# Interface edits to a minibinder against dTTP/UTP pyrophosphatase

The target is dTTP/UTP pyrophosphatase from Lentisphaerota.

Target sequence: MKKLPAVLASASPRRQDLLRRAGIPFQVFVPNVNETVRPGAFYRETALENALLKAEGAALVFPDAVVIGADTVIELDGEILGKPRDEQDAFHMLRRLSGRTHEVVTGVAVLVKNGNIRIRFADGTKVTFKTLTDEVIRAYLKQVNVLDKAGAYGIQECGDRLLDHLEGSVNNVIGLPVERLSETLRLNALA

Starting binder sequence: SKREILRKIMAMEDAVFIILAAIDEAKDLSEELKEAKKKAEKLYLKLDEAYNIILAALKEEEAQ

Predicted starting complex, target first:
């Protein structure tokens, strides 16, 4: 049976690469939407709402396609860590993460507007950092531009410097839990 | 089947988010609504744990 075409509602090169490596043919369409963090909202809800907002925007343009939206948040102590405002903020974020376990959650929305398909899920990975000295943090910040990265780090640039271990999908931390996404597509006869 | 169980868990997770959205529409959360919200959040996380257990078992089966 012929599968519906897919549309990824994300400009992220990492998400595009992950979806391609999962063997899912797609085109990109990035809708103009305003992401939000509602004060007091459950962090998995925030990721899902933003993923859905992106997918809905693309589904208006491609109503017969399988539209995939995604949004990634980092949670520590019940708080969502956003992008650092400047390098000093990035330093403080990394000190907060030092020696602790935080959660990276990616919300995923899968829509077929004209097929009345509206699926969403959130996938989480627990990320444990080494105990970081101020020297390690400063060295990392000199080598990696983190101002566009939630939590002031990128997993692909962490290496052994920051990361102690992960529990869950590393692809989820990169930006798209393709393992759960692929299964979700199969469960719903979309792949 | 394990796939059917996964589908049911996802439906339950979605229902929990509907409940959370409804609670969040209250202008001022009473102590009862705050407690219910916390319990709903814990329920979601427990459903997700169950999902991952079943998914791992399914992937192991298919690898054989």
């Amino acid at each position: 049976m012929k599968k519906l075409p897919a549309v990824l509602a994300s400009a992220s090169p990492r998400r595009q690469d992950l979806l391609r490596r999962a063997g899912i043919p797609f085109q990109v369409f990035v809708p103009n939407v305003n992401e939000t963090v509602r004060p007091g909202a459950f962090y998995r809800e925030t990721a899902l709402e933003n993923a859905l907002l992106k997918a809905e925007g693309a589904a208006l343009v491609f109503p017969d396609a399988v539209v995939i939206g995604a949004d990634t948040v980092i949670e520590l102590d019940g708080e969502i860590l956003g992008k650092p405002r400047d390098e000093q903020d990035a330093f403080h974020m990394l000190r907060r993460l030092s020696g602790r376990t935080h959660e990276v959650v990616t919300g995923v929305a899968v829509l077929v507007k004209n097929g009345n398909i509206r699926i969403r899920f959130a996938d989480g990975t627990k990320v444990t950092f080494k105990t970081l000295t101020d020297e390690v943090i400063r060295a990392y910040l000199k080598q990696v531009n983190v101002l566009d990265k939630a939590g002031a780090y990128g997993i692909q640039e962490c290496g052994d410097r920051l990361l102690d271990h992960l529990e869950g999908s590393v692809n989820n931390v990169i930006g798209l839990p393709v393992e759960r996404l692929s299964e979700t597509l199969r469960l719903n006869a979309l792949a | 089947s394990k796939r059917e169980i996964l589908r049911k868990i996802m439906a339950m997770e979605d229902a929990v988010f509907i409940i959370l959205a409804a609670i969040d529409e209250a202008k001022d959360l009473s102590e009862e609504l705050k407690e219910a919200k916390k319990k709903a959040e814990k329920l979601y996380l427990k459903l997700d744990e169950a999902y991952n257990i079943i998914l791992a078992a399914l992937k192991e089966e298919e690898a054989q």

All structures and binding effects here are computed, not measured, and may be mistaken.

## Trial 1: Asp14→Phe/Glu41→Val

The Asp14→Phe/Glu41→Val variant is predicted to bind far less tightly than the starting binder, which remains the working design. Binder Asp14 originally forms a salt bridge with target Arg120, and binder Glu41 rests against target Phe42. The variant cannot be placed reliably. Phenylalanine cannot keep the salt bridge, a plausible cost, although either edit could be responsible.

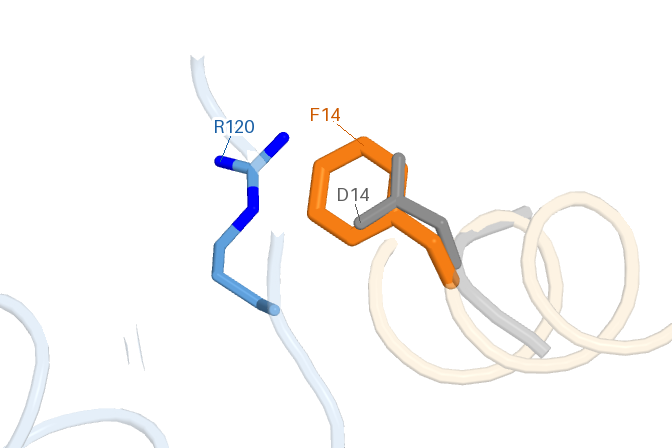
Asp14→Phe beside target Arg120, with the old side chain gray, the new one orange and the target blue. The close-ups each come from a single predicted structure, whose polar contacts are dashed; the text counts only contacts that most of the models share.

## Trial 2: Ile54→Val

Ile54→Val probably leaves the modelled binding about as tight, and is not kept. Neither side chain makes a lasting target contact from this position in the second helix, which may explain why removing one carbon matters little.

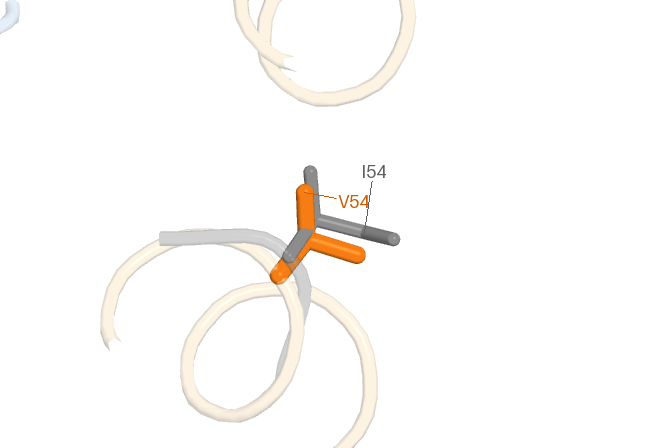
Ile54→Val, with no target residue near enough to draw.

## Trial 3: Leu6→Tyr/Phe17→Pro

With Leu6→Tyr/Phe17→Pro, predicted binding goes down sharply, and the pair is dropped. Binder Leu6 only grazes the target, whereas Phe17 lies against target Glu45, Leu48 and Arg120. The variant's placement is uncertain. Proline removes the aromatic ring and may distort the first helix, but its effect is not separated from the tyrosine's.

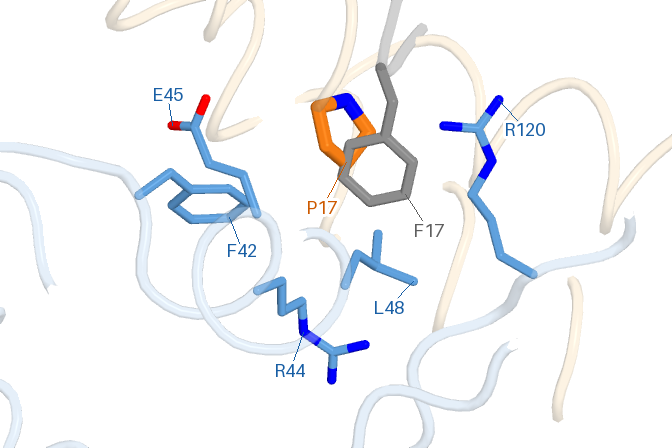
Phe17→Pro with target Phe42, Arg44, Glu45, Leu48 and Arg120.

## Trial 4: Glu41→Ile/Leu45→Lys

As modelled, the Glu41→Ile/Leu45→Lys variant may well bind less tightly than the working design, which stands. Both original residues touch target Phe42, and binder Leu45 also meets target Arg44. No dependable complex emerges, so repulsion between the new lysine and that arginine is only a possible explanation.

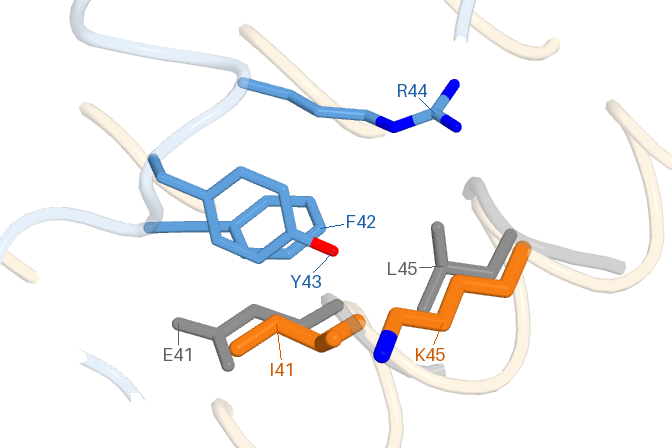
Glu41→Ile/Leu45→Lys with target Phe42, Tyr43 and Arg44.

## Trial 5: Leu6→Val/Asp14→His

Leu6→Val/Asp14→His is expected to leave the binder holding less tightly, and is discarded. The new contacts are unresolved. Valine shortens a side chain that brushes target Glu183 and Leu187, while histidine removes the negative charge paired with target Arg120. Either change could contribute.

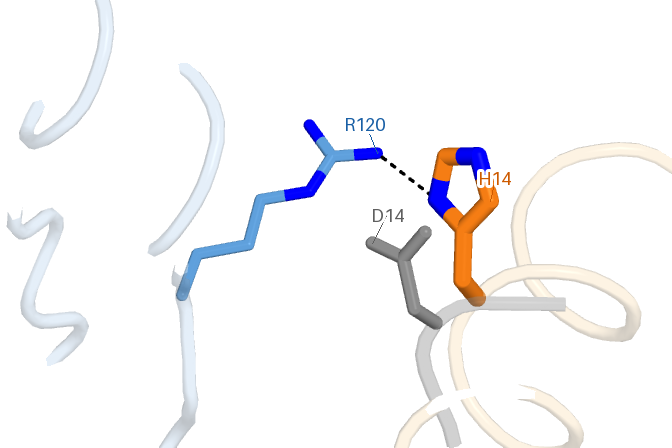
Asp14→His beside target Arg120.

## Trial 6: Asp24→Asn/Tyr51→Ala

With Asp24→Asn/Tyr51→Ala, predicted binding stays roughly put, and neither edit is kept. Binder Asp24 pairs with target Arg38 but sits near the like charge of target Glu45. Asparagine trades both interactions for a hydrogen bond to Glu45. Alanine loses most of binder Tyr51's contact with target Arg180, while binder Leu6 settles against target Leu187. Gains and losses may cancel.

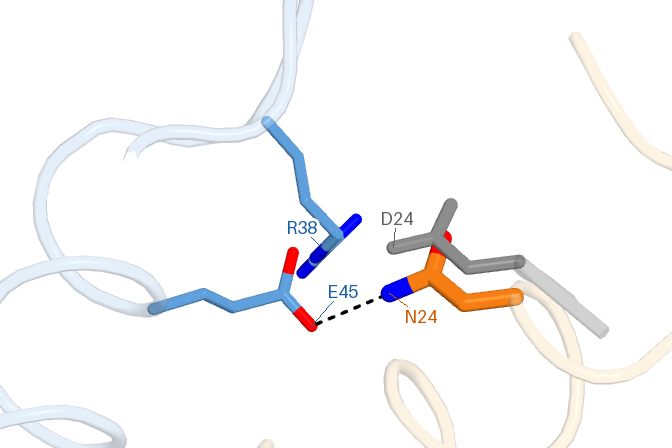
Asp24→Asn with target Arg38 and Glu45.

## Trial 7: Asp48→Trp/Leu55→Arg

The Asp48→Trp/Leu55→Arg variant is predicted to bind much less tightly than the working design, and is rejected. Binder Asp48 bridges target Arg44 and Arg180, and binder Leu55 leans on target Glu183. The variant has no reliable docked position. Replacing an acid with a bulky ring and adding a positive charge plausibly suits these arginines poorly.

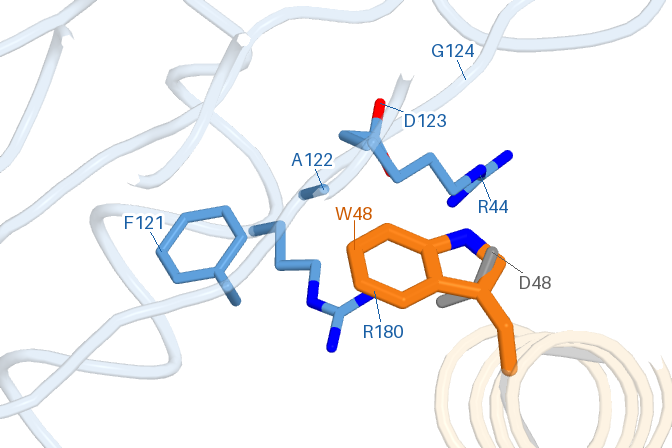
Asp48→Trp overlaid on the working design's pose, with target Arg44, Phe121 to Gly124, and Arg180.

## Trial 8: Asn52→Ala

Asn52→Ala probably leaves computed affinity about the same, so the asparagine stays. It only skims target Asp123, and alanine makes no persistent contact, suggesting that there is little to lose.

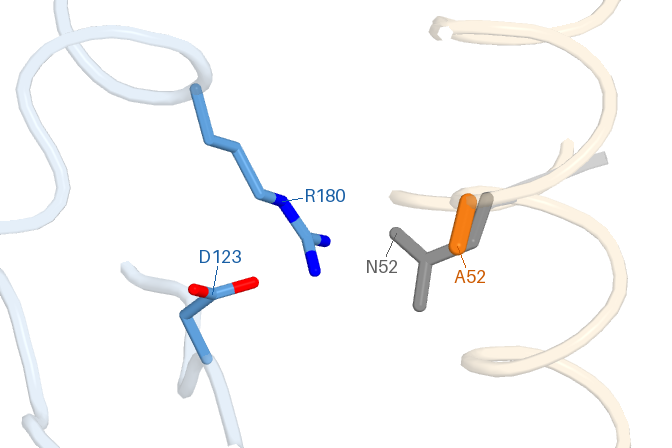
Asn52→Ala with target Asp123 and Arg180.

## Trial 9: Met10→Glu/Asn52→Lys

With Met10→Glu/Asn52→Lys, predicted binding goes up, and both edits enter the working design. Binder Glu10 exchanges methionine's packing against target Phe121 and Thr184 for a hydrogen bond to Thr184. Binder Lys52, longer than asparagine and positively charged, forms a salt bridge with target Asp123 and a hydrogen bond to the target backbone at Gly124. These polar contacts may explain the gain, though neither edit is tested alone.

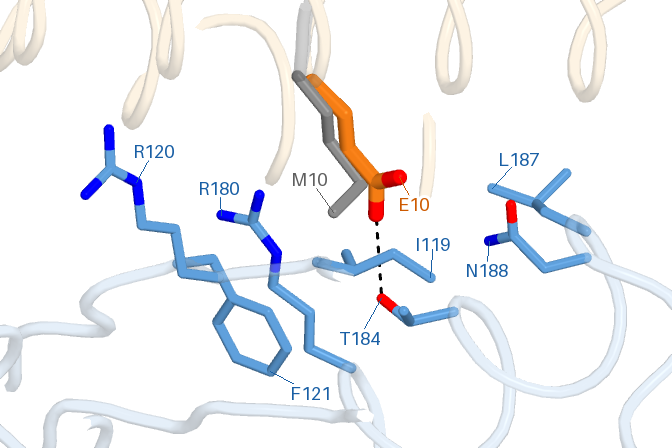
Met10→Glu with target residues including Phe121, Thr184 and Asn188.

## Trial 10: Tyr51→Phe

Taken alone, Tyr51→Phe is predicted to loosen binding relative to the working design, so tyrosine stays. Both rings lie against target Arg180, but the variant loses the salt bridge between binder Lys52 and target Asp123. The cost of removing the hydroxyl may therefore be indirect.

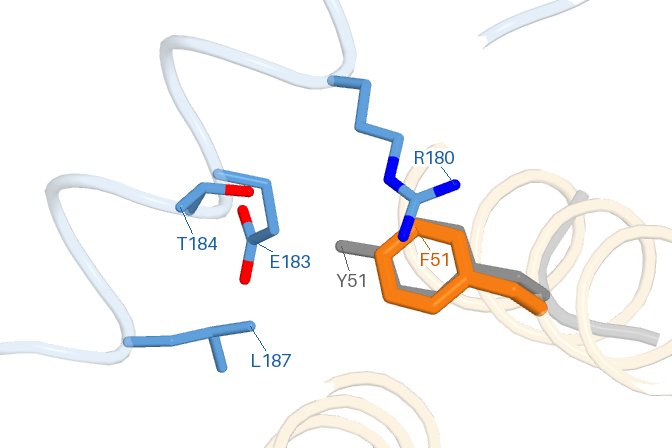
Tyr51→Phe with target Arg180, Glu183, Thr184 and Leu187.

## Trial 11: Glu10→Lys/Leu20→Tyr

Glu10→Lys/Leu20→Tyr is expected to leave binding far weaker, and is not adopted. Beforehand, binder Glu10 hydrogen-bonds to target Thr184, and binder Leu20 contacts target Phe42 and Glu45. Afterwards, no trustworthy arrangement emerges. A positive charge near target Arg180 or a poorly accommodated tyrosine could be the cause.

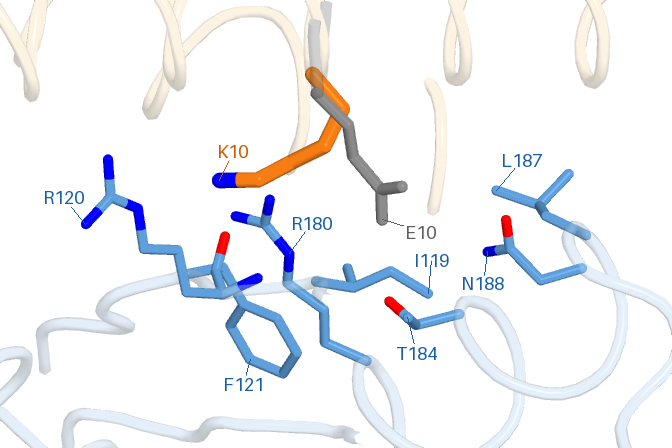
Glu10→Lys overlaid on the working design's pose, with target residues including Arg180, Thr184 and Asn188.

## Trial 12: Asp48→Glu

With Asp48→Glu, predicted binding goes up greatly, and the edit is carried forward. Glutamate keeps the salt bridge to target Arg44, gives up the one to target Arg180, and gains a hydrogen bond to the backbone of target Gly124. Binder Tyr44 also comes against target Ala122. The extra methylene seems to position the same charge more favorably, despite the nearby target acids Glu103 and Asp123.

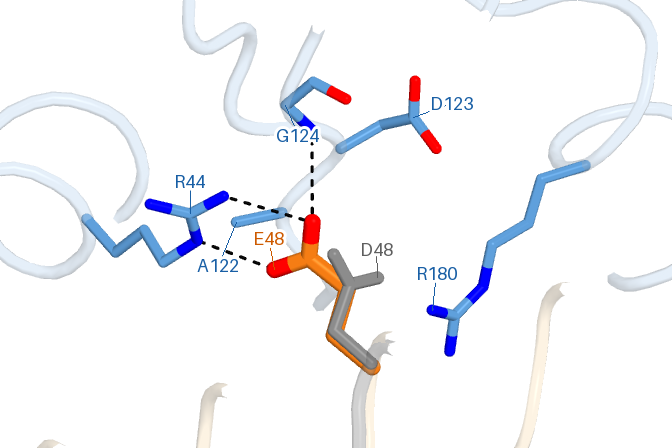
Asp48→Glu with target Arg44, Ala122, Asp123, Gly124 and Arg180.

## Trial 13: Leu45→Val/Lys59→Leu

As modelled, the Leu45→Val/Lys59→Leu variant may well bind as tightly as the working design, which is retained. Valine preserves the packing against target Phe42 and Arg44. Leucine at binder position 59 removes a positive charge near target Arg186 but scarcely reaches target Glu179. Binder Glu10 loses its hydrogen bond to target Thr184, perhaps offsetting any relief.

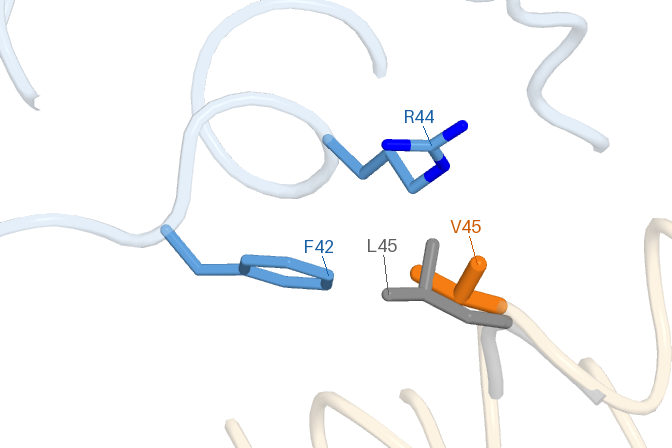
Leu45→Val with target Phe42 and Arg44.

## Trial 14: Leu45→Ala

Leu45→Ala probably leaves the modelled binding weaker, so leucine stays. Alanine loses the steady contact with target Phe42 and Arg44 that leucine and valine both provide. The position appears to need a nonpolar side chain large enough to reach them.

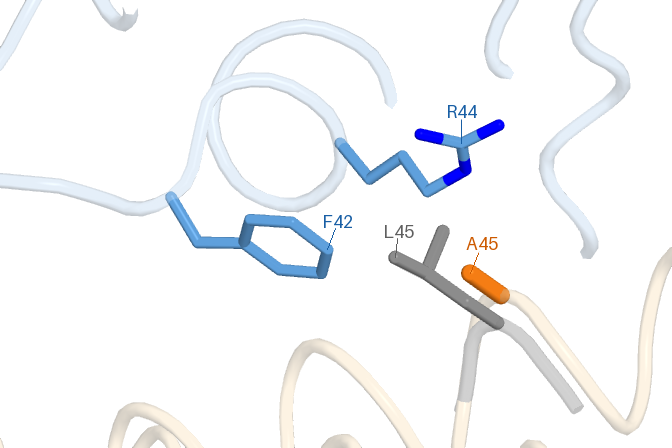
Leu45→Ala with target Phe42 and Arg44.

## Trial 15: Arg7→Lys/Ile18→Asp

With Arg7→Lys/Ile18→Asp, predicted binding goes up, and both edits are kept. Lysine preserves arginine's hydrogen bond to the backbone of target Leu187. Where isoleucine hardly meets target Arg120, aspartate forms salt bridges with both it and target Arg118. The backbone of binder Asp14 also gains a hydrogen bond to Arg120, while binder Glu10 loses its bond to target Thr184. Better charge matching is a likely explanation, but the edits are not separated.

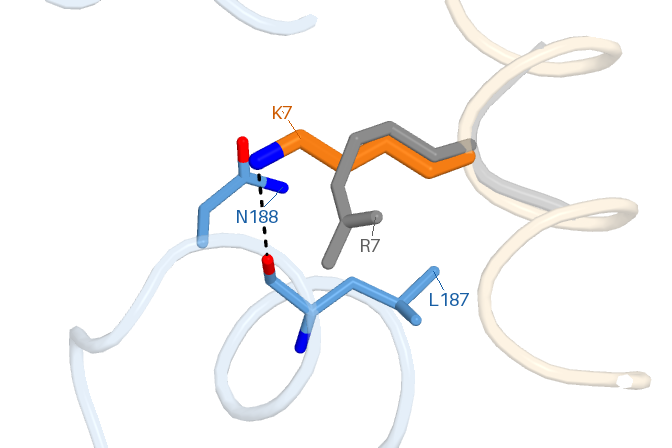
Arg7→Lys with target Leu187 and Asn188.

## Trial 16: Asp14→Asn/Leu20→Phe

The Asp14→Asn/Leu20→Phe variant is predicted to bind more tightly than the working design, and replaces it. Asparagine gives up salt bridges to target Arg118 and Arg120, but lies along Arg120 and hydrogen-bonds to its side chain and backbone. Binder Phe17 also closes on that arginine, while binder Asp18 loses its bridge to Arg118. Binder Phe20 touches target Phe42 and Glu45, as leucine does.

Either edit may drive the gain, but position 14 evidently need not be charged. An amide can donate a hydrogen bond to the target strand's backbone, which a carboxylate cannot.

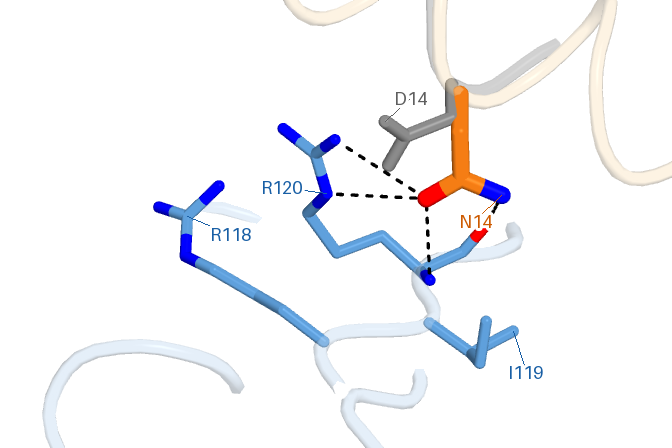
Asp14→Asn with target Arg118, Ile119 and Arg120.

## Trial 17: Phe20→Leu/Tyr51→Phe

Phe20→Leu/Tyr51→Phe is expected to leave binding about as tight, and is not kept. Binder Leu20 retains contact with target Glu45 but not Phe42, while binder Phe51 touches target Leu187 as well as Arg180. Binder Glu10 gains a salt bridge to target Arg180 and a hydrogen bond to target Thr184, and binder Lys7 loses its bond to target Asn188. These shifts may balance.

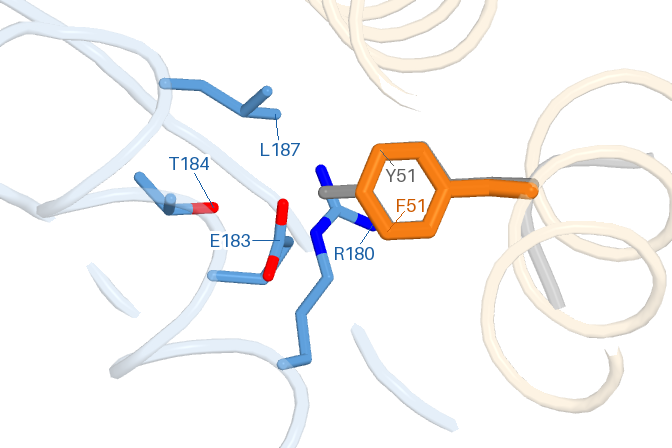
Tyr51→Phe with target Arg180, Glu183, Thr184 and Leu187.

## Trial 18: Tyr51→Phe

With Tyr51→Phe alone, predicted binding goes down steeply, and the working design stands. Unlike tyrosine, the new ring has no steady hold on target Arg180. Binder Arg3 loses its salt bridge to target Glu183, and binder Phe17 moves from target Arg120 toward Phe42, Arg44 and Glu45, suggesting that the whole binder shifts. The contacts do not explain why the same edit is tolerated in trial 17.

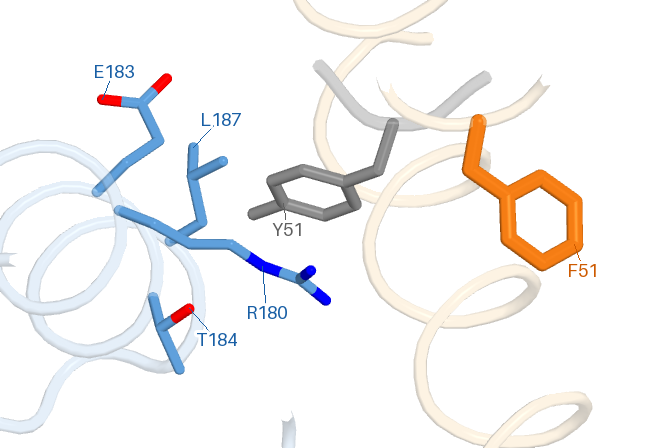
Tyr51→Phe with target Arg180, Glu183, Thr184 and Leu187.

## The final design and what the predictions favor

The best design comes from trial 16 and is predicted to bind far more tightly than the start. It carries Arg7→Lys/Met10→Glu/Asp14→Asn/Ile18→Asp/Leu20→Phe/Asp48→Glu/Asn52→Lys.

Final binder sequence: SKREILKKIEAMENAVFDIFAAIDEAKDLSEELKEAKKKAEKLYLKLEEAYKIILAALKEEEAQ

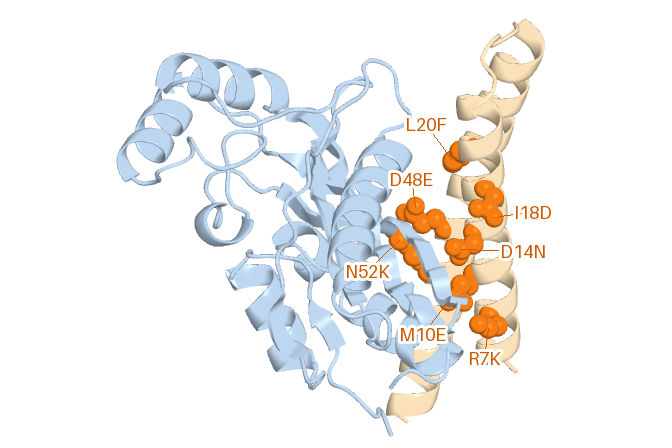
The final complex, with the target pale blue, the binder pale orange and the side chains that differ from the start as orange spheres.

The predictions favor polar side chains that meet both the charges and the backbone of the target's strands. The clearest case is glutamate at binder position 48, which links target Arg44 and Gly124. Paired edits support binder Lys52 opposite target Asp123, and binder Asn14 and Asp18 around target Arg120.

They also favor substantial packing residues: binder Phe20, Tyr44 and Leu45 around target Phe42, binder Phe17 against target Leu48 and Arg120, and binder Tyr51 against target Arg180. Along the target helix, binder Arg3 and Glu13, both untested, pair with target Glu183 and Arg180 respectively, while binder Lys7 and Glu10 hydrogen-bond to target Asn188.

The predictions disfavor alanine at binder position 45 and, in most settings tried, phenylalanine at 51. On the weaker evidence of paired edits, they also argue against lysine at 10 or 45, aromatic rings at 14 or 48, and proline at 17.